# Antibody Fv variants against a bacterial N-acetyltransferase

Target, a bacterial N-acetyltransferase: MRMRKPPPLTSDSMSNPSSGHPVVLNEDKRRFEANVDGSLAVAEFIKTKDKLILTHTEVPPALSGKGIASLLAKTALQYARSSGLRVMPLCPFMAGYMARHPEWESLLVPGINVA

Starting Fv, numbered sequentially along each chain: VH: EVQLVESGGGLVQPGGSLRLSCAASGFTADVTMDNWVRQAPGKGLEWVGDIIAYLGSGTTHYAESVKGRFTISRDDSKNSLYLQMNSLKTEDTAVYYCARTGIYEESIVFSPIKDAPWGQGTTVTVSS VL: DIVMTQTPLSLSVTPGQPASISCKSSQSLSNGDGPAYLNWVLQKPGQSPQRLIYEVSKRASGVPDRFSGSGSGTDFTLKISRVEAEDVGVYYCMQRHGLRTFGQGTKLEIK

Here is the predicted structure of the unmutated complex.
Amino acid sequence: MRMRKPPPLTSDSMSNPSSGHPVVLNEDKRRFEANVDGSLAVAEFIKTKDKLILTHTEVPPALSGKGIASLLAKTALQYARSSGLRVMPLCPFMAGYMARHPEWESLLVPGINVA
Amino acid sequence: EVQLVESGGGLVQPGGSLRLSCAASGFTADVTMDNWVRQAPGKGLEWVGDIIAYLGSGTTHYAESVKGRFTISRDDSKNSLYLQMNSLKTEDTAVYYCARTGIYEESIVFSPIKDAPWGQGTTVTVSS
Amino acid sequence: DIVMTQTPLSLSVTPGQPASISCKSSQSLSNGDGPAYLNWVLQKPGQSPQRLIYEVSKRASGVPDRFSGSGSGTDFTLKISRVEAEDVGVYYCMQRHGLRTFGQGTKLEIK
């Protein structure tokens, strides 16, 4: 059995000041948004009746290193789980995030491998 | 067999507009990742922009050098990709290629991302 | 944008000898253990570009096994174990971790 250290998503949400930045779902633009000090980080998607296809993640250089991309990923995956959607992580960051956080593996569209 | 054919190139003055087309044939996929790439005379490859599409929905992105001037779109009924180029500049002179990666829902793990061969390109010359 | 820097920009090789091309990115292209999306593309003289290698080391369909790719982080390498006359052309690395960018190209010629 592979040893797994799940990410402390709940800890990040409760105790990390950077996790206090709200992520907003923008349905019209088909993206999750984190506006941090006037800079906008996004996770773009295509949503179908049964899939969340994660297409692009962009974090401005001014926001790099602050965990914003991971916050977008967690939010998108929580949304997919609560919405009954399977995930297709076409964006390299999202694929890597899911590979590092195997608790989300069951959300993958069948046949998709992030390792 | 999958084929991509670019068309619509030509000679145009600075400030003008041109619309390029890329017709795909022999291609079936649930998700497509379509790119425009250009090559100025004697220069290397430069990515222009993309559209990622599923069942008529798509997202687009552009290189900074063309943002606001170029628009990528698709017509799924014609299996065609378009590049609308406005406010053309002499530095936009290039051969323009389209490239497509098709992704089947069950085949992303089992295939090298079913790439169509690149098209032959269409030449755009922006000159006074 | 992620800048991709290739070395050398030009390479002249005796047939049957190996060749090696380096590609360096301005940012790391891996997310821990996740796959890097680093490709190699060949443009033969007078032809359109064609994909050689994807995901660092996976050969595209029909690419001979004398082509191999390796690397991680910011440093990637394309190797040709025995160069043949048909290998002439310009080789580009390309990444798709951010908006896609290409290296400057490496022109391979036969001595």

All structures here are computed, and every effect on binding is a prediction rather than a measurement.

## 1. VH F110Q and VL R96V

With VH F110Q and VL R96V, the predicted hold on the target is looser. In the starting design, VH Phe110 grazes target Gly111, and VL Arg96 hydrogen-bonds to the backbone of target Leu90. Valine's side chain cannot make that bond, but the variant has no reliable pose to show which replacement matters. The starting design remains the template.

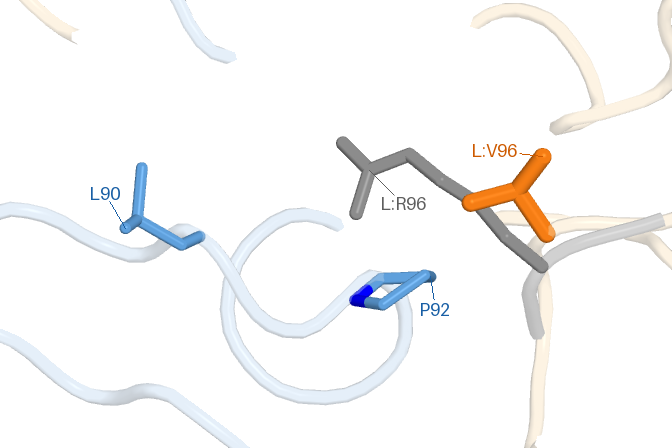
VL R96V is overlaid on the earlier pose near target Leu90 and Pro92, with the old side chain gray, the new one orange and target residues blue. The close-ups each come from a single predicted structure, whose polar contacts are dashed; the text follows the consensus of the predictions, so the two can differ.

## 2. VH I108V and VL H97F

Once VH I108V and VL H97F are made, the Fv is expected to grip more tightly than the template. VH Ile108 rests against target Ile112, whereas the shorter valine only brushes target Pro110. Neither residue at VL 97 makes a steady contact, and VL Asn31 loses its backbone hydrogen bond to target Arg100. The contacts do not explain the gain. Both replacements enter the template.

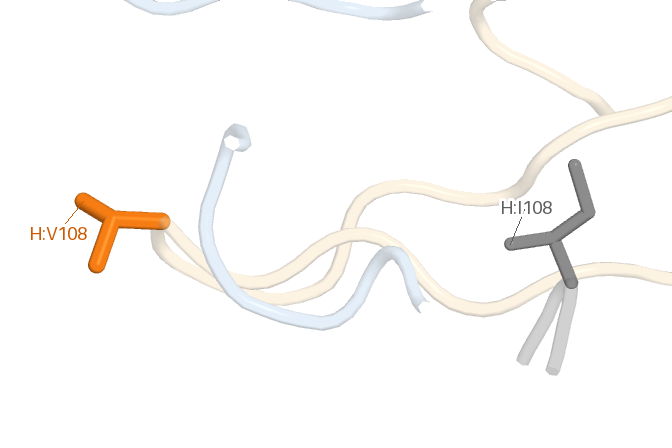
VH I108V is shown with the old binder overlaid on the new pose and no target residue near enough to draw.

## 3. VH T59Y and VL N31T

Modelled binding after VH T59Y and VL N31T deteriorates. Where VH Thr59 makes only glancing contacts, tyrosine hydrogen-bonds to the backbone of target Lys29, Arg30 and Phe45 and lies against target Arg30, Glu44 and Ile46. VL Thr31 packs against target Phe93 and hydrogen-bonds to target Arg100, both of which asparagine only skims. The added contacts leave the decline unexplained, and the template stands.

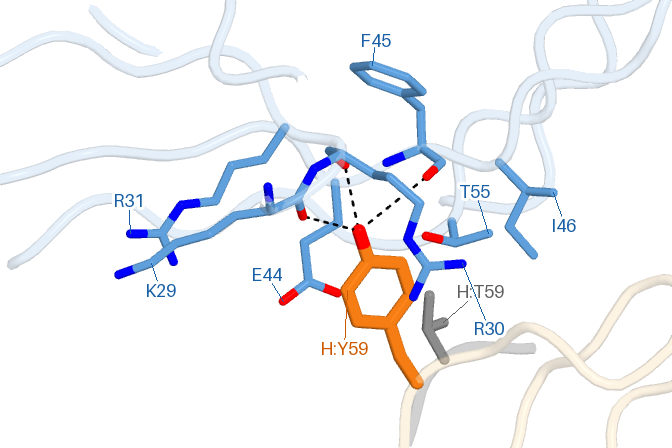
VH T59Y is shown with target residues including Lys29, Arg30, Glu44, Phe45 and Ile46.

## 4. VH Y54W and VH G58M

With VH Y54W and VH G58M, binding drops sharply, according to the model. In the template's CDR-H2, Tyr54 sits against target Thr48 and Ile53, and the Gly58 backbone hydrogen-bonds to target Arg30. The variant cannot be placed with confidence. Enlarging both residues at once may spoil the loop's fit against the target's strands, and neither replacement is kept.

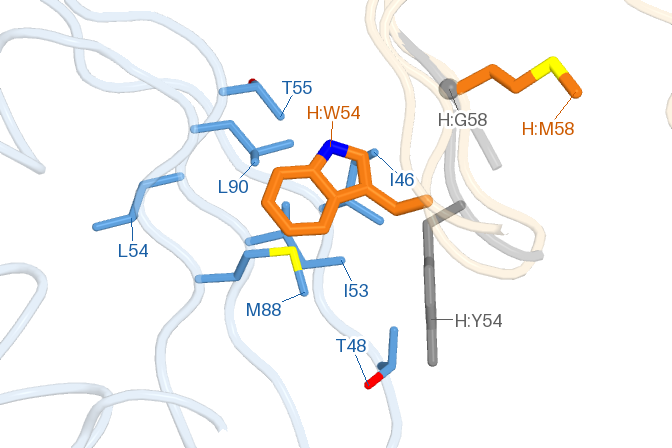
VH Y54W and G58M are overlaid on the earlier pose, with target residues including Ile46, Thr48, Ile53 and Thr55.

## 5. VH M33I and VL Y37Q

Modelling VH M33I with VL Y37Q suggests poorer binding. VH Met33 leans on target Leu90, while isoleucine finds no steady partner. VL Gln37 still meets target Pro92, though without the aromatic face that generally suits a proline ring. The pose also shifts, so the cause is hard to assign. The template is unchanged.

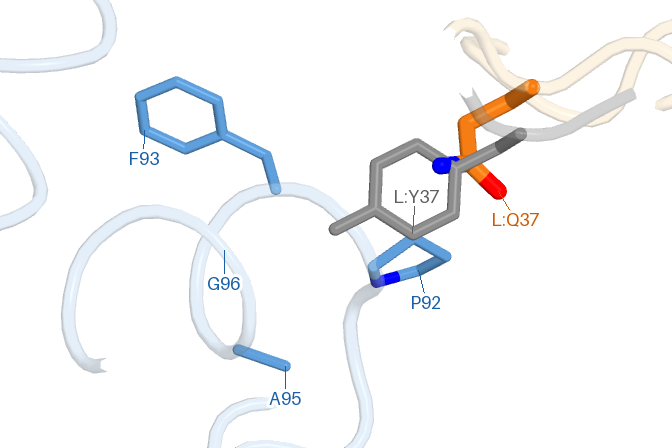
VL Y37Q is shown with target Pro92, Phe93, Ala95 and Gly96.

## 6. VH V31E and VL N31Y

The replacements are VH V31E and VL N31Y, and the predicted hold is far looser. In the template, VH Val31 lightly touches target Met88 and Leu90, as VL Asn31 does target Phe93 and Arg100. No dependable pose emerges for the variant. A charge beside hydrophobic residues could be costly, as could the tyrosine's bulk. Both are set aside.

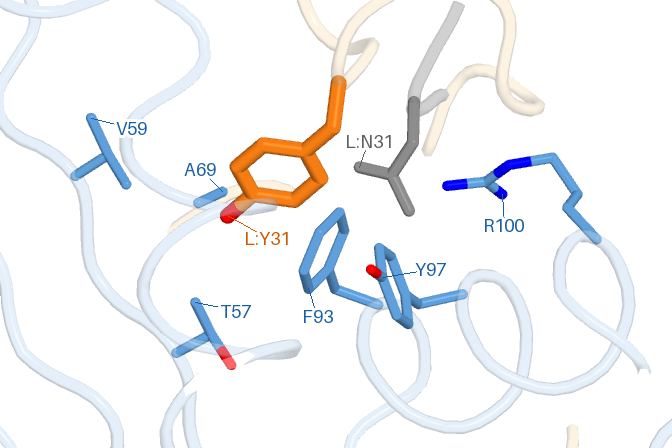
VL N31Y is shown with target residues including Phe93, Tyr97 and Arg100.

## 7. VH M33A and VL L99S

Once VH M33A and VL L99S are made, the Fv is predicted to grip more loosely than the template. VH Ala33 gives up methionine's contact with target Leu90, and VL Ser99 scarcely reaches target His56, which leucine packs against. The Fv shifts, bringing VH Val31 onto target Leu90, VL Gln27 onto target Pro61 and VL Asn31 into a hydrogen bond with target Ser70. These contacts apparently do not compensate, and the template stays.

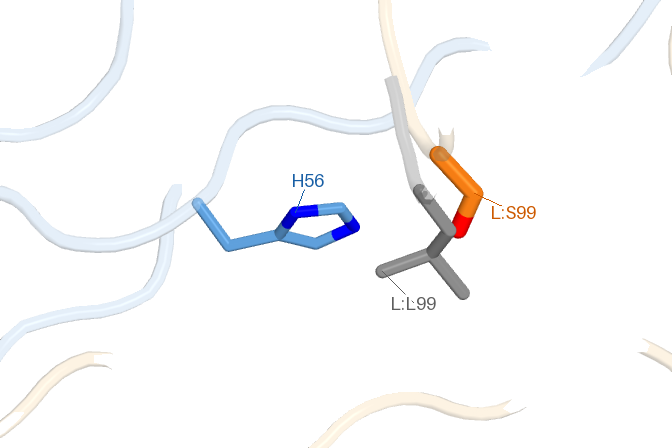
VL L99S is shown with target His56.

## 8. VL G34P and VL R96S

Computed binding after VL G34P and VL R96S remains comparable. VL 34 has no steady target contact as glycine or proline. VL Arg96 only grazes target Leu90 and Pro92 in this template, and serine retains the touch on Pro92, so the long, charged side chain seems dispensable here. Neither replacement is carried forward.

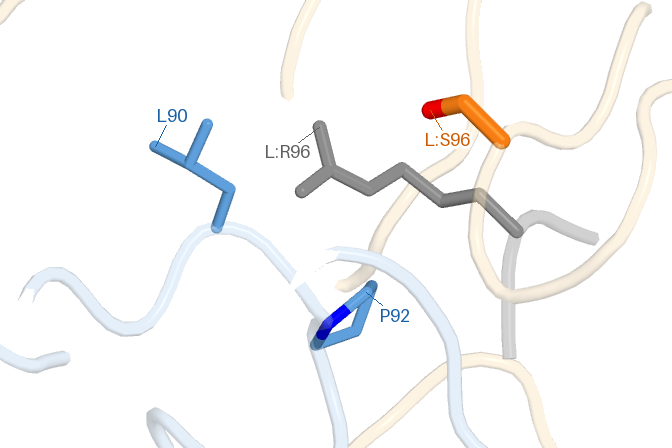
VL R96S is shown with target Leu90 and Pro92.

## 9. VH T59D and VL Q27M

With VH T59D and VL Q27M, predicted binding falls steeply. VH Thr59 brushes target Arg30, Phe45, Ile46 and Thr55, while VL Gln27 has no steady partner. The variant yields no trustworthy pose. One possibility is that aspartate pays too much to shed water in this partly hydrophobic spot, despite the nearby arginine. The template is retained.

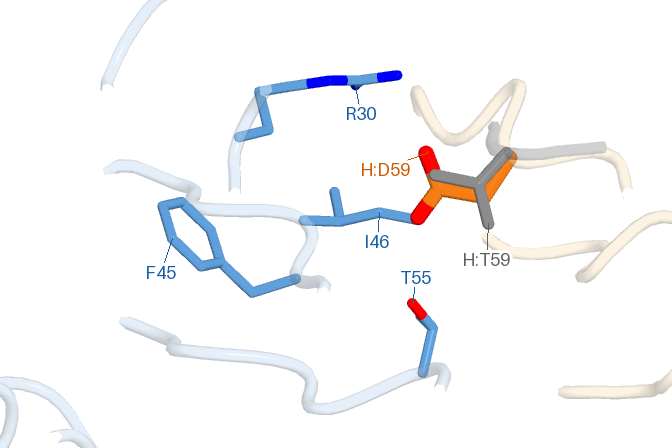
VH T59D is overlaid on the earlier pose beside target Arg30, Phe45, Ile46 and Thr55.

## 10. VH Y54F and VH T59L

The calculation for VH Y54F with VH T59L suggests poorer binding. VH Phe54 keeps tyrosine's contacts with target Thr48 and Ile53 and adds target Ile46. VH Leu59 presses against target Arg30, Phe45, Ile46 and Thr55, which threonine only skims. However, the pose moves and VH His61 no longer packs against target His56, so a more hydrophobic CDR-H2 may gain contact at a neighbor's expense. The template stands.

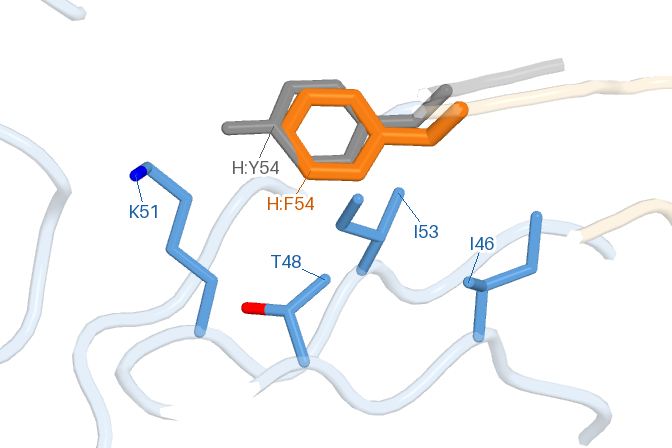
VH Y54F is shown with target Ile46, Thr48, Lys51 and Ile53.

## 11. VH S57D and VL Y37Q

The change is VH S57D with VL Y37Q, and the modelled hold is much looser. In the template, VH Ser57 lightly contacts target Arg30 and Ile46, and VL Tyr37 rests on target Pro92. The variant's placement is uncertain. VL Y37Q is shared with variant 5, which hints that the ring matters, although a carboxylate near target Ile46 may also hurt. Neither is adopted.

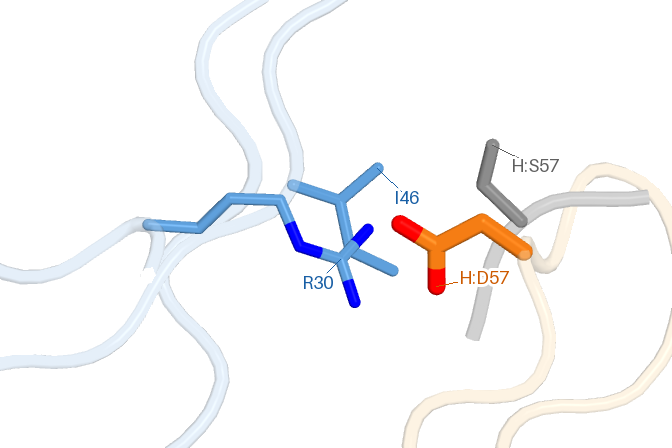
VH S57D is overlaid on the earlier pose beside target Arg30 and Ile46.

## 12. VL R96K and VL F97H

Once VL R96K and VL F97H are made, the expected grip is looser than the template's. VL Lys96 keeps arginine's faint contact with target Pro92 but not with target Leu90, and VL 97 has no steady contact either way. So small a difference explains little. Taken with variants 2 and 8, the result suggests a preference for phenylalanine at VL 97, without isolating it. The template stays.

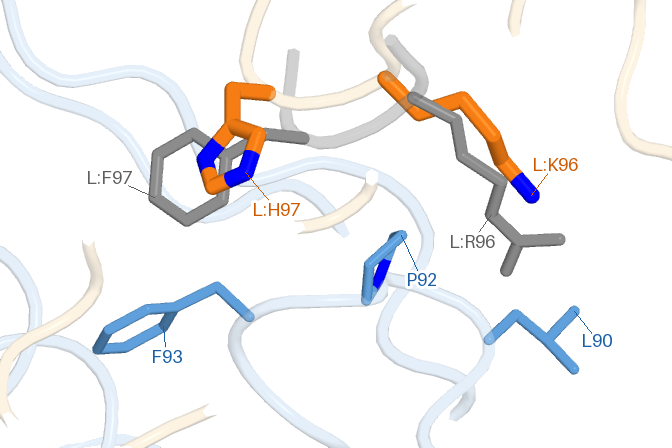
VL R96K and F97H are shown with target Leu90, Pro92 and Phe93.

## 13. VH M33I and VH V108G

Predicted binding after VH M33I and VH V108G improves greatly. VH Ile33 trades methionine's packing against target Leu90 for a slight touch on target Val114, and VH Gly108 loses valine's brush with target Pro110. These contacts do not account for the gain, though glycine may let CDR-H3 settle differently. VH M33I also appears in the poorer variant 5, so the accompanying replacement seems to matter. Both join the template.

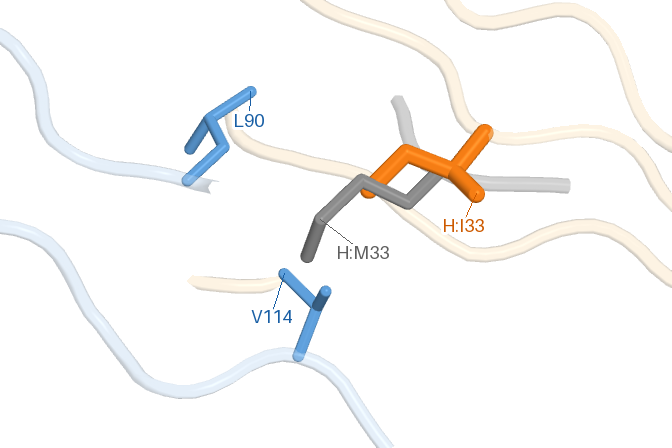
VH M33I is shown with target Leu90 and Val114.

## 14. VH L55E and VH G58Q

With VH L55E and VH G58Q, binding rises, according to the model. VH Glu55 lies against target Thr48, where leucine has no steady contact, and VH Gln58 preserves the backbone hydrogen bond to target Arg30. Nearby, VH Tyr54 gains a hydrogen bond to target Lys51 and VH Thr59 settles onto target Thr55. The polar pair appears to seat CDR-H2 better, and both are carried forward.

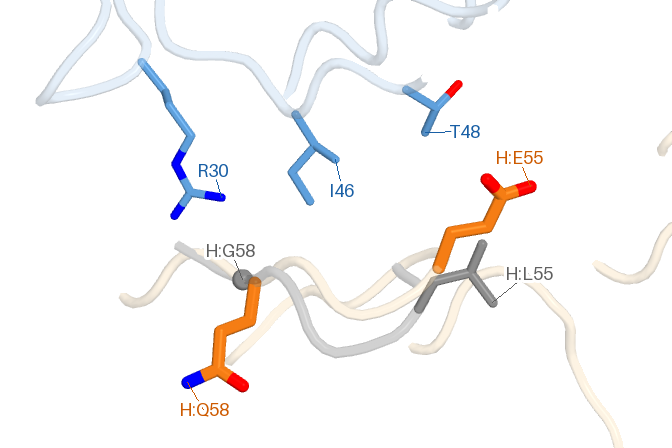
VH G58Q and L55E are shown with target Arg30, Ile46 and Thr48.

## 15. VH V109T and VL L99M

Modelling VH V109T with VL L99M suggests poorer binding. VH 109 grazes target Pro110 and Gly111 before and after, and VL 99 stays against target His56. The unchanged contacts offer no explanation, though threonine's polarity or methionine's flexibility could carry a cost. The template is retained.

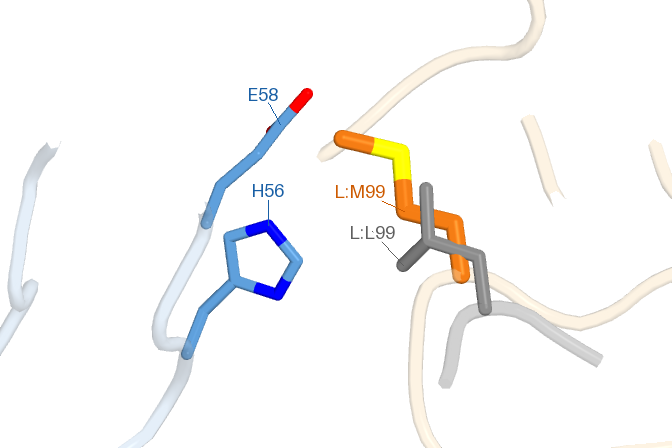
VL L99M is shown with target His56 and Glu58.

## The resulting design and the target's preferences

Variant 14 is the best overall and is predicted to bind far better than the start. Relative to that design, it carries VH M33I, L55E, G58Q and I108G, plus VL H97F.

Final Fv: VH: EVQLVESGGGLVQPGGSLRLSCAASGFTADVTIDNWVRQAPGKGLEWVGDIIAYEGSQTTHYAESVKGRFTISRDDSKNSLYLQMNSLKTEDTAVYYCARTGIYEESGVFSPIKDAPWGQGTTVTVSS VL: DIVMTQTPLSLSVTPGQPASISCKSSQSLSNGDGPAYLNWVLQKPGQSPQRLIYEVSKRASGVPDRFSGSGSGTDFTLKISRVEAEDVGVYYCMQRFGLRTFGQGTKLEIK

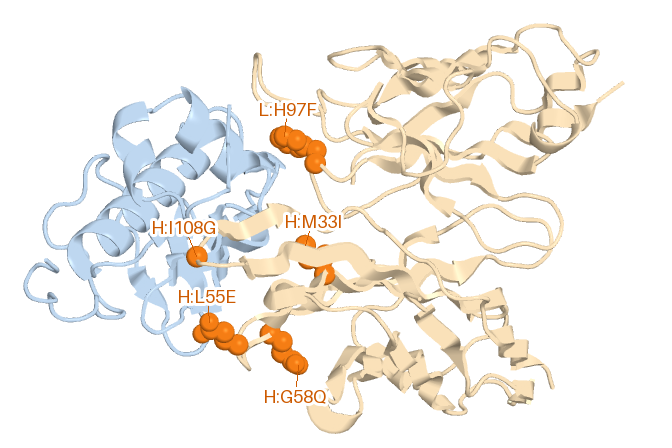
The final complex shows the target in pale blue and the Fv in pale orange, with side chains that differ from the start as orange spheres.

The predictions favor a CDR-H2 fitted closely to the target's strands. In the confidently modelled final interface, VH Tyr54 packs against target Thr48, Lys51 and Ile53 and hydrogen-bonds to that lysine, a role suited to a ring with a hydroxyl. VH Glu55 meets target Thr48, and the VH Gln58 backbone bonds to target Arg30. Small, neutral side chains suit VH Ser57, on target Ile46, and VH Thr59, which shares target Thr55 with VH Ile52. From the framework, VH His61 hydrogen-bonds to target Glu44 and rests on target His56.

Elsewhere they mostly favor aromatic and aliphatic packing. VH Phe110 lies among target Lys51, Met88, Val109 and Ile112, with its backbone bonded to that of target Pro110, while nearby VH 108 needs no side chain. VL Tyr37 and Phe97 both meet target Pro92, VH Val31 covers target Met88, and VL Leu99 sits against target His56. The compact, polar VL Asn31 bonds to the backbone of target Pro92 and touches target Gly96.

The predictions disfavor variants with acidic residues at VH 31, 57 or 59, larger residues at VH 59, or substitutes for VH Tyr54, VH Phe110, VL Asn31, VL Tyr37 or VL Leu99. Because all replacements come in pairs, each preference is an inference. Extra contacts alone are a poor guide, since variants 3 and 10 add them and still lose predicted binding.